Minibinder variants against a Providencia helix-turn-helix protein

The target was a DNA-binding helix-turn-helix protein from Providencia.

Target sequence: MHTMIEIDDKNPSSKKGITIYTKAVGYEIYLLRKRRLLSGKELANLLNISQQQVSRYERGICNITIDMLIQVLNVLKMPIQDFLDRAIIRVSIMKFKLNSIGSKDISLLKNNFVK

Starting binder sequence: SVEEEDKKELKVIEKLVDELIKAIRAGDPKKARKLLENVIMRAGDVNDPENLPTIQRFLKRIIKELKKKTKNPQFKEMYDFAKKILKLVEKKMQ

Backbone model:
Amino acid sequence: MHTMIEIDDKNPSSKKGITIYTKAVGYEIYLLRKRRLLSGKELANLLNISQQQVSRYERGICNITIDMLIQVLNVLKMPIQDFLDRAIIRVSIMKFKLNSIGSKDISLLKNNFVK
Amino acid sequence: SVEEEDKKELKVIEKLVDELIKAIRAGDPKKARKLLENVIMRAGDVNDPENLPTIQRFLKRIIKELKKKTKNPQFKEMYDFAKKILKLVEKKMQ
């Protein structure tokens, strides 16, 4: 079953282009980096970007281009289809959590990487 | 190793599933929802192919108990969510 991307309700507090998918992608990148036992600095060096930019991607506070995502997944040795399958499940989890707190404000989704 | 860490996490998840089932049976939807969120988030963190059969079994246990409580809208929401996640897991297993 393919999941169609549902356009979120307009949220005036949302940053332009930052959506629940941005948050989900960032979280899954963080998980893959951790499972590869790479620091954010090491990943940043491999991508030739700053450690701060890696942190921004992982926290889901800035968008990632397709080209950059492909480079990330090559470094982390994750096929893009497998990554997208993970991200779709993550979106469902995040939507469920937002409903629990009665909000559509995705800024409440903390990409705090402590379980 | 990653595999040993995953086995430890799956044992943690299983204990949370046991607690979740207790909260469902007790008719405590607020506690059950918090436990379900924790279970699913943790399962998402270890959803590599070798772990999917175990995650599937956990979801089926949860769904069986939630199905008994679907007259309560809060449990109905949890049931629908758990079934959606199960479908995604089973698609990934194919």

All structures and outcomes described here were computed, and none was measured in an experiment.

The first candidate made the binder substitutions R33→K + E37→L in helix 2, and the takeaway was that predicted binding deteriorated sharply. R33 had hydrogen-bonded to target S100 and the backbone of target F96, whereas lysine only rested against them. L37 exchanged glutamate's hydrogen bond to S100 for packing against target K97. Farther away, binder D48 lost its salt bridges to target R35 and R86. The missing polar contacts probably mattered, but neither substitution could be blamed alone.

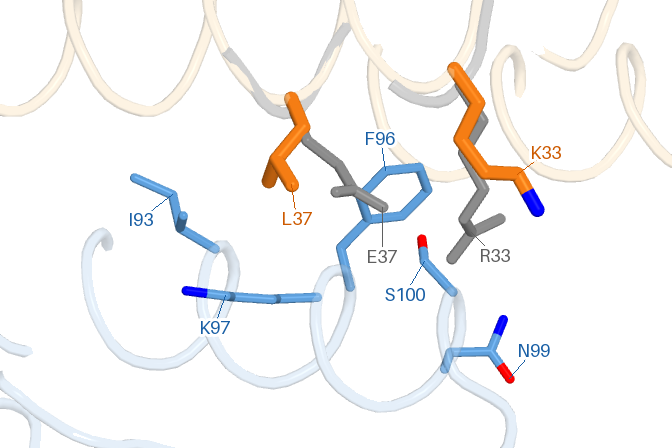
R33→K + E37→L near target F96, K97 and S100, with old side chains in gray, new ones in orange and target residues in blue. The close-ups each come from a single predicted structure, whose polar contacts are dashed; only those that persist from model to model count as bonds in the text.

M78→W, in helix 4, made the binder a far worse partner in the prediction. Methionine had only grazed target F96, and with tryptophan the complex could not be modelled reliably. The bulky ring may have crowded its neighbors, though there were no dependable contacts to confirm this.

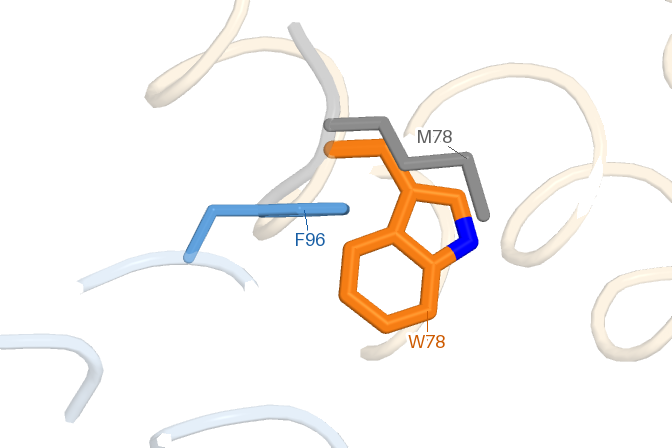
M78→W beside target F96.

Once F81→H was in helix 4, predicted affinity was much lower. Phenylalanine had lain against target I93 and F96, while the variant had no trustworthy placement. The smaller, more polar ring plausibly gave up hydrophobic contact without supplying anything in return.

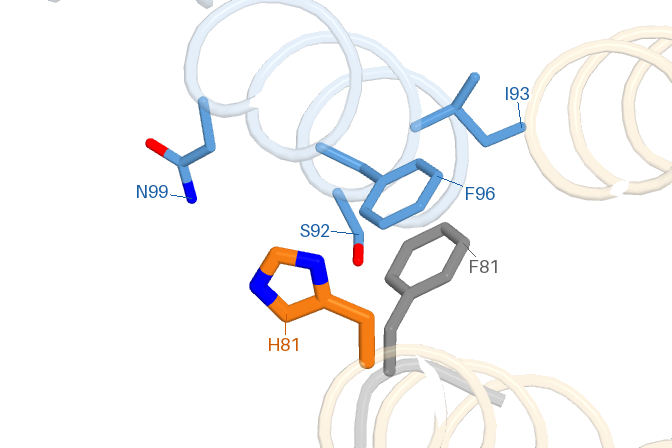
F81→H with target S92, I93, F96 and N99.

When the binder took on R33→L, its modelled engagement with the target was severely impaired. No convincing bound arrangement emerged. Leucine lacks arginine's reach, and its side chain cannot hydrogen-bond to target S100 or the F96 backbone. Together with the lysine candidate, this suggested that the position depended on arginine's particular bonding geometry.

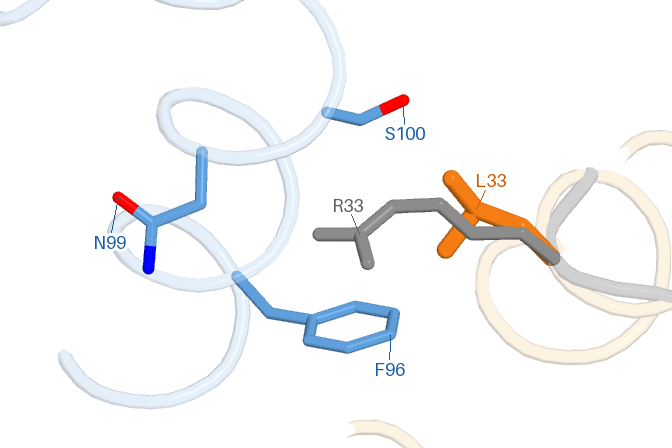
R33→L overlaid on the earlier design's pose, with target F96, N99 and S100.

For the F81→L variant, expected binding was far weaker than that of the best design so far, still the starting sequence. Its position on the target was again uncertain. Hydrophobicity alone seemed insufficient, perhaps because leucine could not span target I93 and F96 as the phenyl ring had.

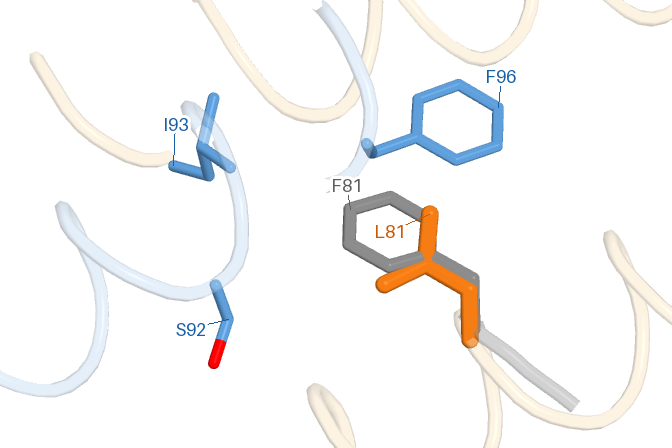
F81→L with target S92, I93 and F96.

The takeaway for L88→A, in helix 4, was that predicted binding held steady. Alanine still touched target I89, as leucine had, so the longer side chain apparently added little. Like the other ties, this substitution was not carried forward.

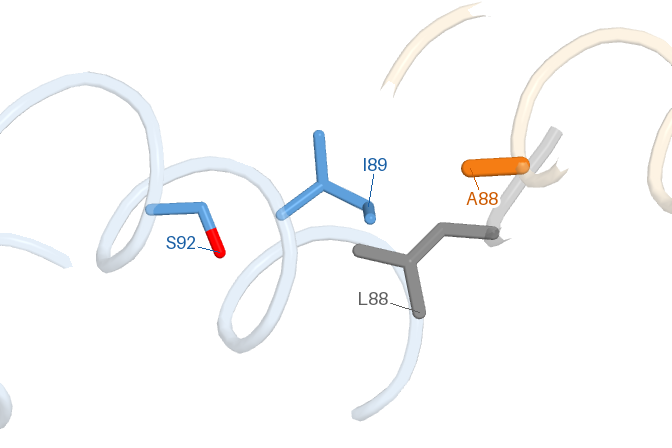
L88→A near target I89 and S92.

E9→H, in helix 1, made the design bind worse in the calculation. Glutamate had formed a salt bridge with target K115, whereas the mostly neutral histidine found no lasting partner. Binder D6 and D48 also lost their salt bridges to target R35. New packing on R35 by binder V2 and N47 apparently did not make up for the lost charge pairing.

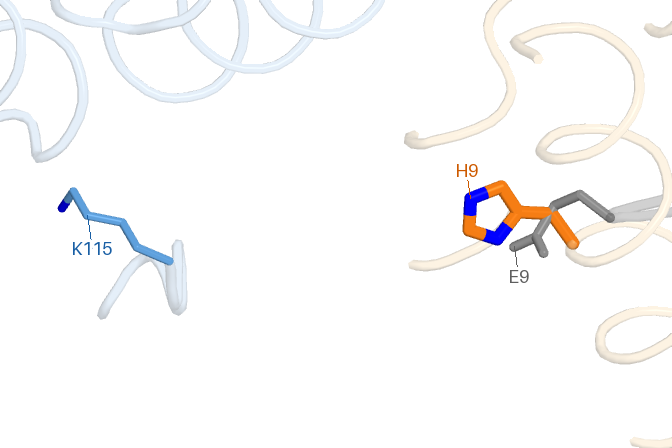
E9→H beside target K115.

With E50→P in helix 3, predicted affinity was higher, and this candidate became the best design so far. Neither glutamate nor proline made a persistent target contact. Nearby, binder N47 switched to hydrogen-bonding target R86 through its backbone, while binder E77 lost its packing on target F96. These contacts did not explain the gain. Proline restricts backbone motion and may have steadied the adjoining loop.

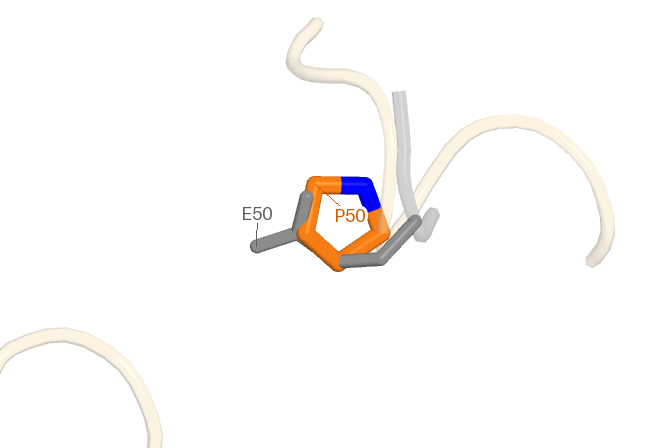
E50→P, with no target residue near enough to be drawn.

When that design took on D45→S in helix 2, its predicted engagement was greatly impaired. Aspartate had hydrogen-bonded to target Y27, packed against Y27 and L31, and paired with R90, while its backbone bonded to R86. Serine made only a backbone hydrogen bond to target R35, and was probably too short to fill the site.

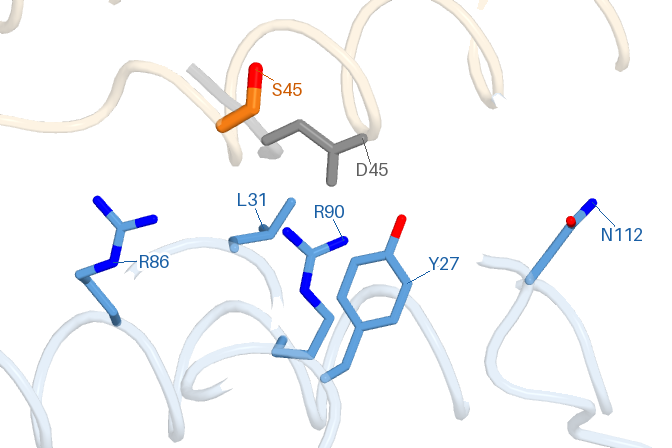
D45→S among target Y27, L31, R86 and R90.

For D48→E + F81→K, expected binding was on par with the best design so far. In the loop after helix 2, E48 kept aspartate's salt bridges to target R35 and R86 and added packing on R35. K81 lost the contact with target I93 but still lay against F96 and gained hydrogen bonds to S92. Lysine's long chain and polar tip may have compensated where histidine and leucine could not, although it was never tested without E48.

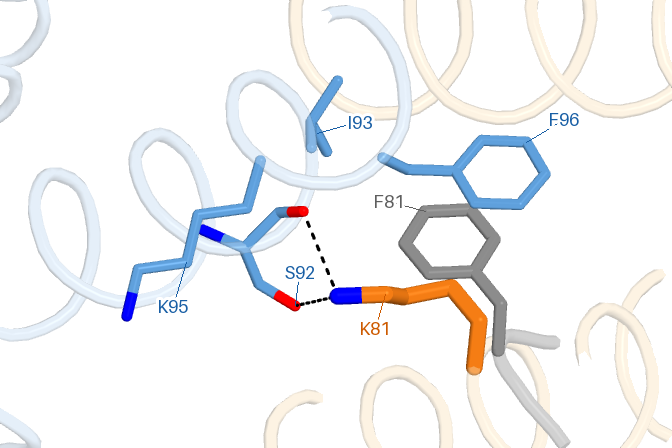
F81→K with target S92, I93, K95 and F96.

The verdict on D6→E, in helix 1, was that computed binding stayed about level. Either acid formed a salt bridge with target R35, suggesting that side-chain length mattered little here. Added packing by binder V2 against target R35 and L37 brought no clear benefit.

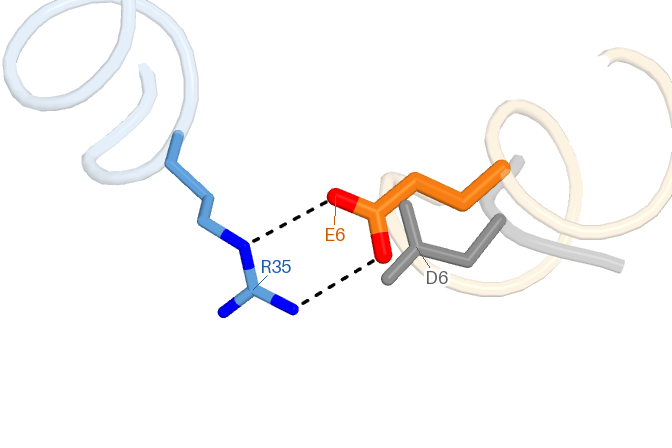
D6→E beside target R35.

G44→D, in helix 2, made modelled binding far worse. Glycine's backbone had hydrogen-bonded to target R86 and R90. Aspartate lost those bonds, and although it paired with R90 and packed against R90 and I93, it also sat close to target E28. Repulsion between the acids and the lost backbone bonds probably outweighed the new salt bridge.

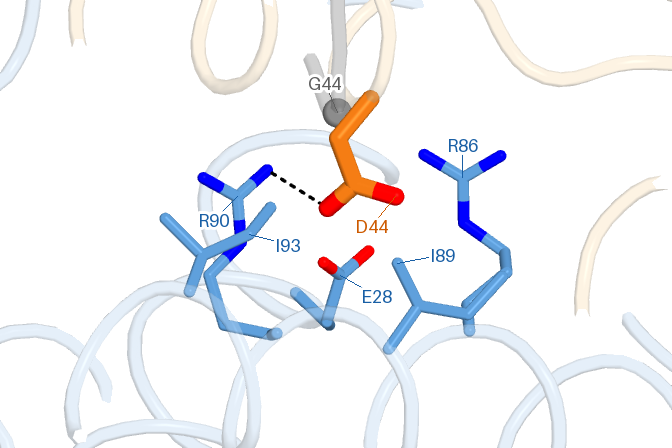
G44→D among target E28, R86, R90 and I93.

Once N47→L was in the loop, predicted affinity rose, and the substitution joined P50 in the best design so far. Leucine preserved the backbone hydrogen bond to target R86 and added packing against target I89. Binder K92 also no longer sat near the like charge of R86. A backbone bond does not require a polar side chain, so leucine was probably useful for covering the neighboring hydrophobic surface.

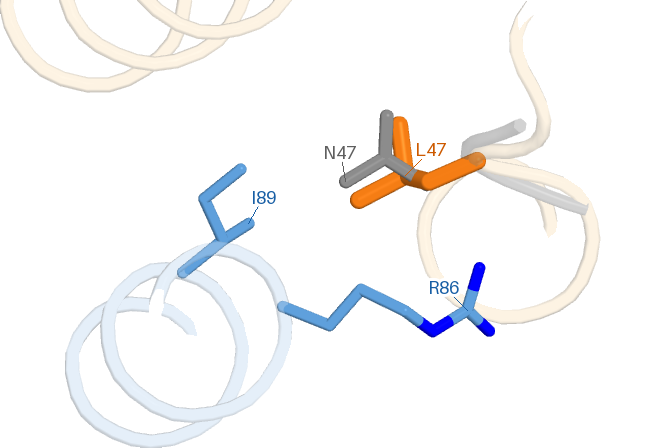
N47→L with target R86 and I89.

When the binder took on D45→N, its predicted engagement was preserved. Asparagine kept the hydrogen bond to target Y27 and the packing on L31, and replaced the R90 salt bridge with a hydrogen bond. Elsewhere, binder L47 lost its backbone bond to target R86, and binder K92 paired with target D82 while returning close to R86. Set beside serine, this suggested that size and hydrogen bonding mattered more than charge at position 45. D45 was retained.

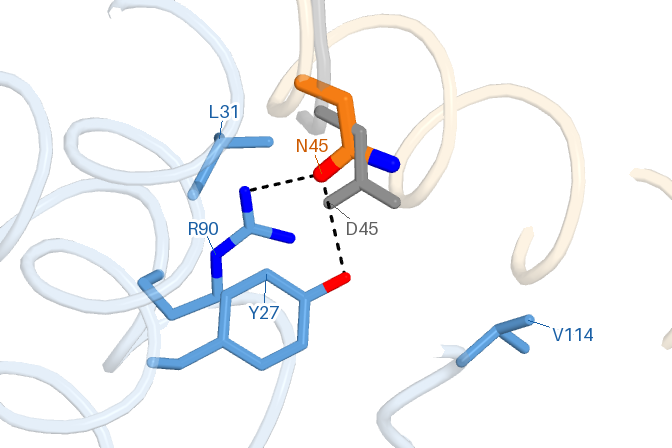
D45→N with target Y27, L31 and R90.

For I40→L + G44→A, both in helix 2, expected binding was stronger than that of the best design so far, and both were kept. L40 packed against target I93 as isoleucine had, and A44 retained glycine's backbone bond to target R90. Binder E37 gained contact with target K97, while binder L88 lost contact with target I88. These small shifts did not account for the improvement. Leucine and alanine favor helices more than the residues they replaced, which may have helped, but their contributions were not separated.

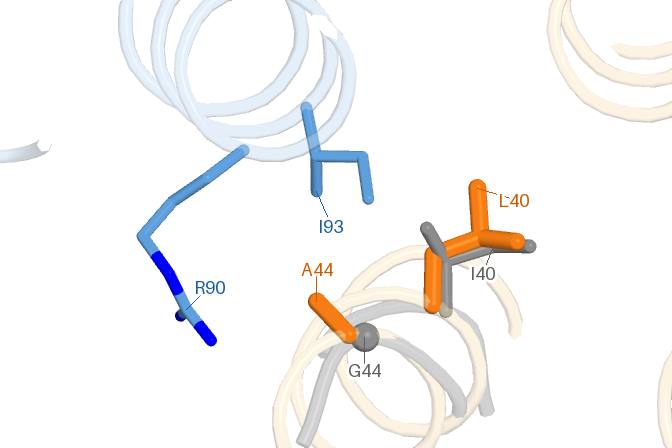
I40→L + G44→A with target R90 and I93.

The takeaway for D45→N + D48→Y was that predicted binding was about unchanged, and the pair was not adopted. N45 packed on target L31 and hydrogen-bonded to R90, but lacked aspartate's contacts with Y27. Y48 replaced the salt bridges to target R35 and R86 with packing against both and a hydrogen bond to R86. Aromatic rings often sit favorably against arginine, which may have offset the lost charge.

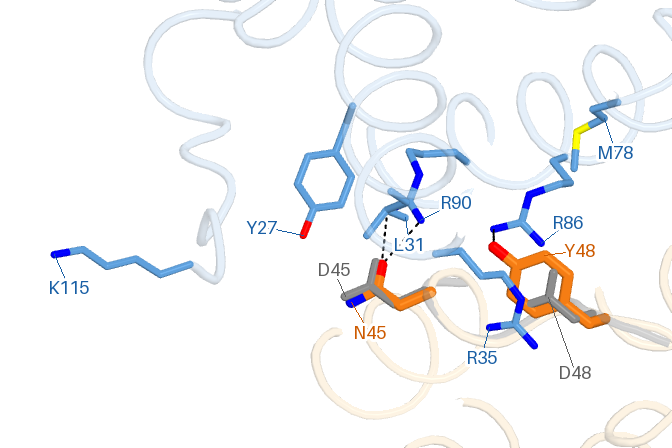
D45→N + D48→Y among target Y27, L31, R35, R86 and R90.

The best design overall carried I40→L + G44→A + N47→L + E50→P. Its predicted binding was far better than that of the starting design, and its interface was modelled with confidence.

Final binder sequence: SVEEEDKKELKVIEKLVDELIKAIRAGDPKKARKLLENVLMRAADVLDPPNLPTIQRFLKRIIKELKKKTKNPQFKEMYDFAKKILKLVEKKMQ

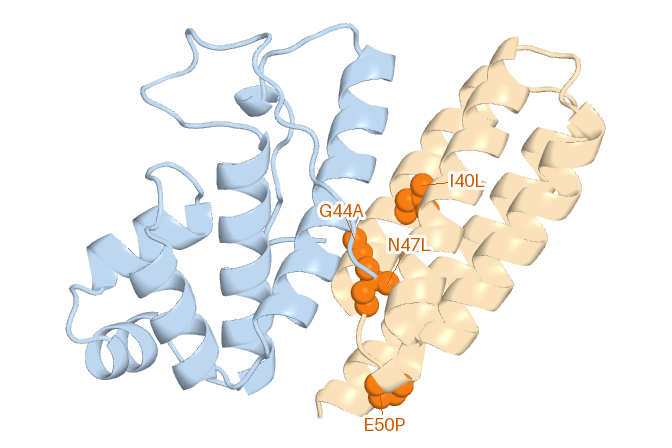
The whole final complex, with the target in pale blue, the binder in pale orange and side chains that differ from the start as orange spheres.

The predictions favored a binder that covered the target's hydrophobic helical face at I89, I93 and F96. Binder L47 and L88 met I89, binder L40, M41 and F81 met I93, and binder R33, L36, E37, E77 and F81 surrounded F96. Arginine was preferred at 33, where it bonded to the target backbone. Phenylalanine was the safest choice at 81, with lysine tolerated in the company of E48, while position 88 could be as small as alanine.

Around the target's R35, R86 and R90, the predictions favored an acid at binder position 6, aspartate or asparagine at 45, and a side chain at 48 able to reach both R35 and R86. Aspartate served there, as did glutamate and tyrosine in paired substitutions. They also favored proline at 50 and a small alanine at 44 alongside leucine at 40. Glutamate outranked histidine at 9, although its salt bridge was absent from the final model. The choices they most strongly disfavored were aspartate at 44 near target E28, serine at 45, tryptophan at 78, histidine or leucine at 81, and the loss of R33, whether as R33→L or as R33→K + E37→L.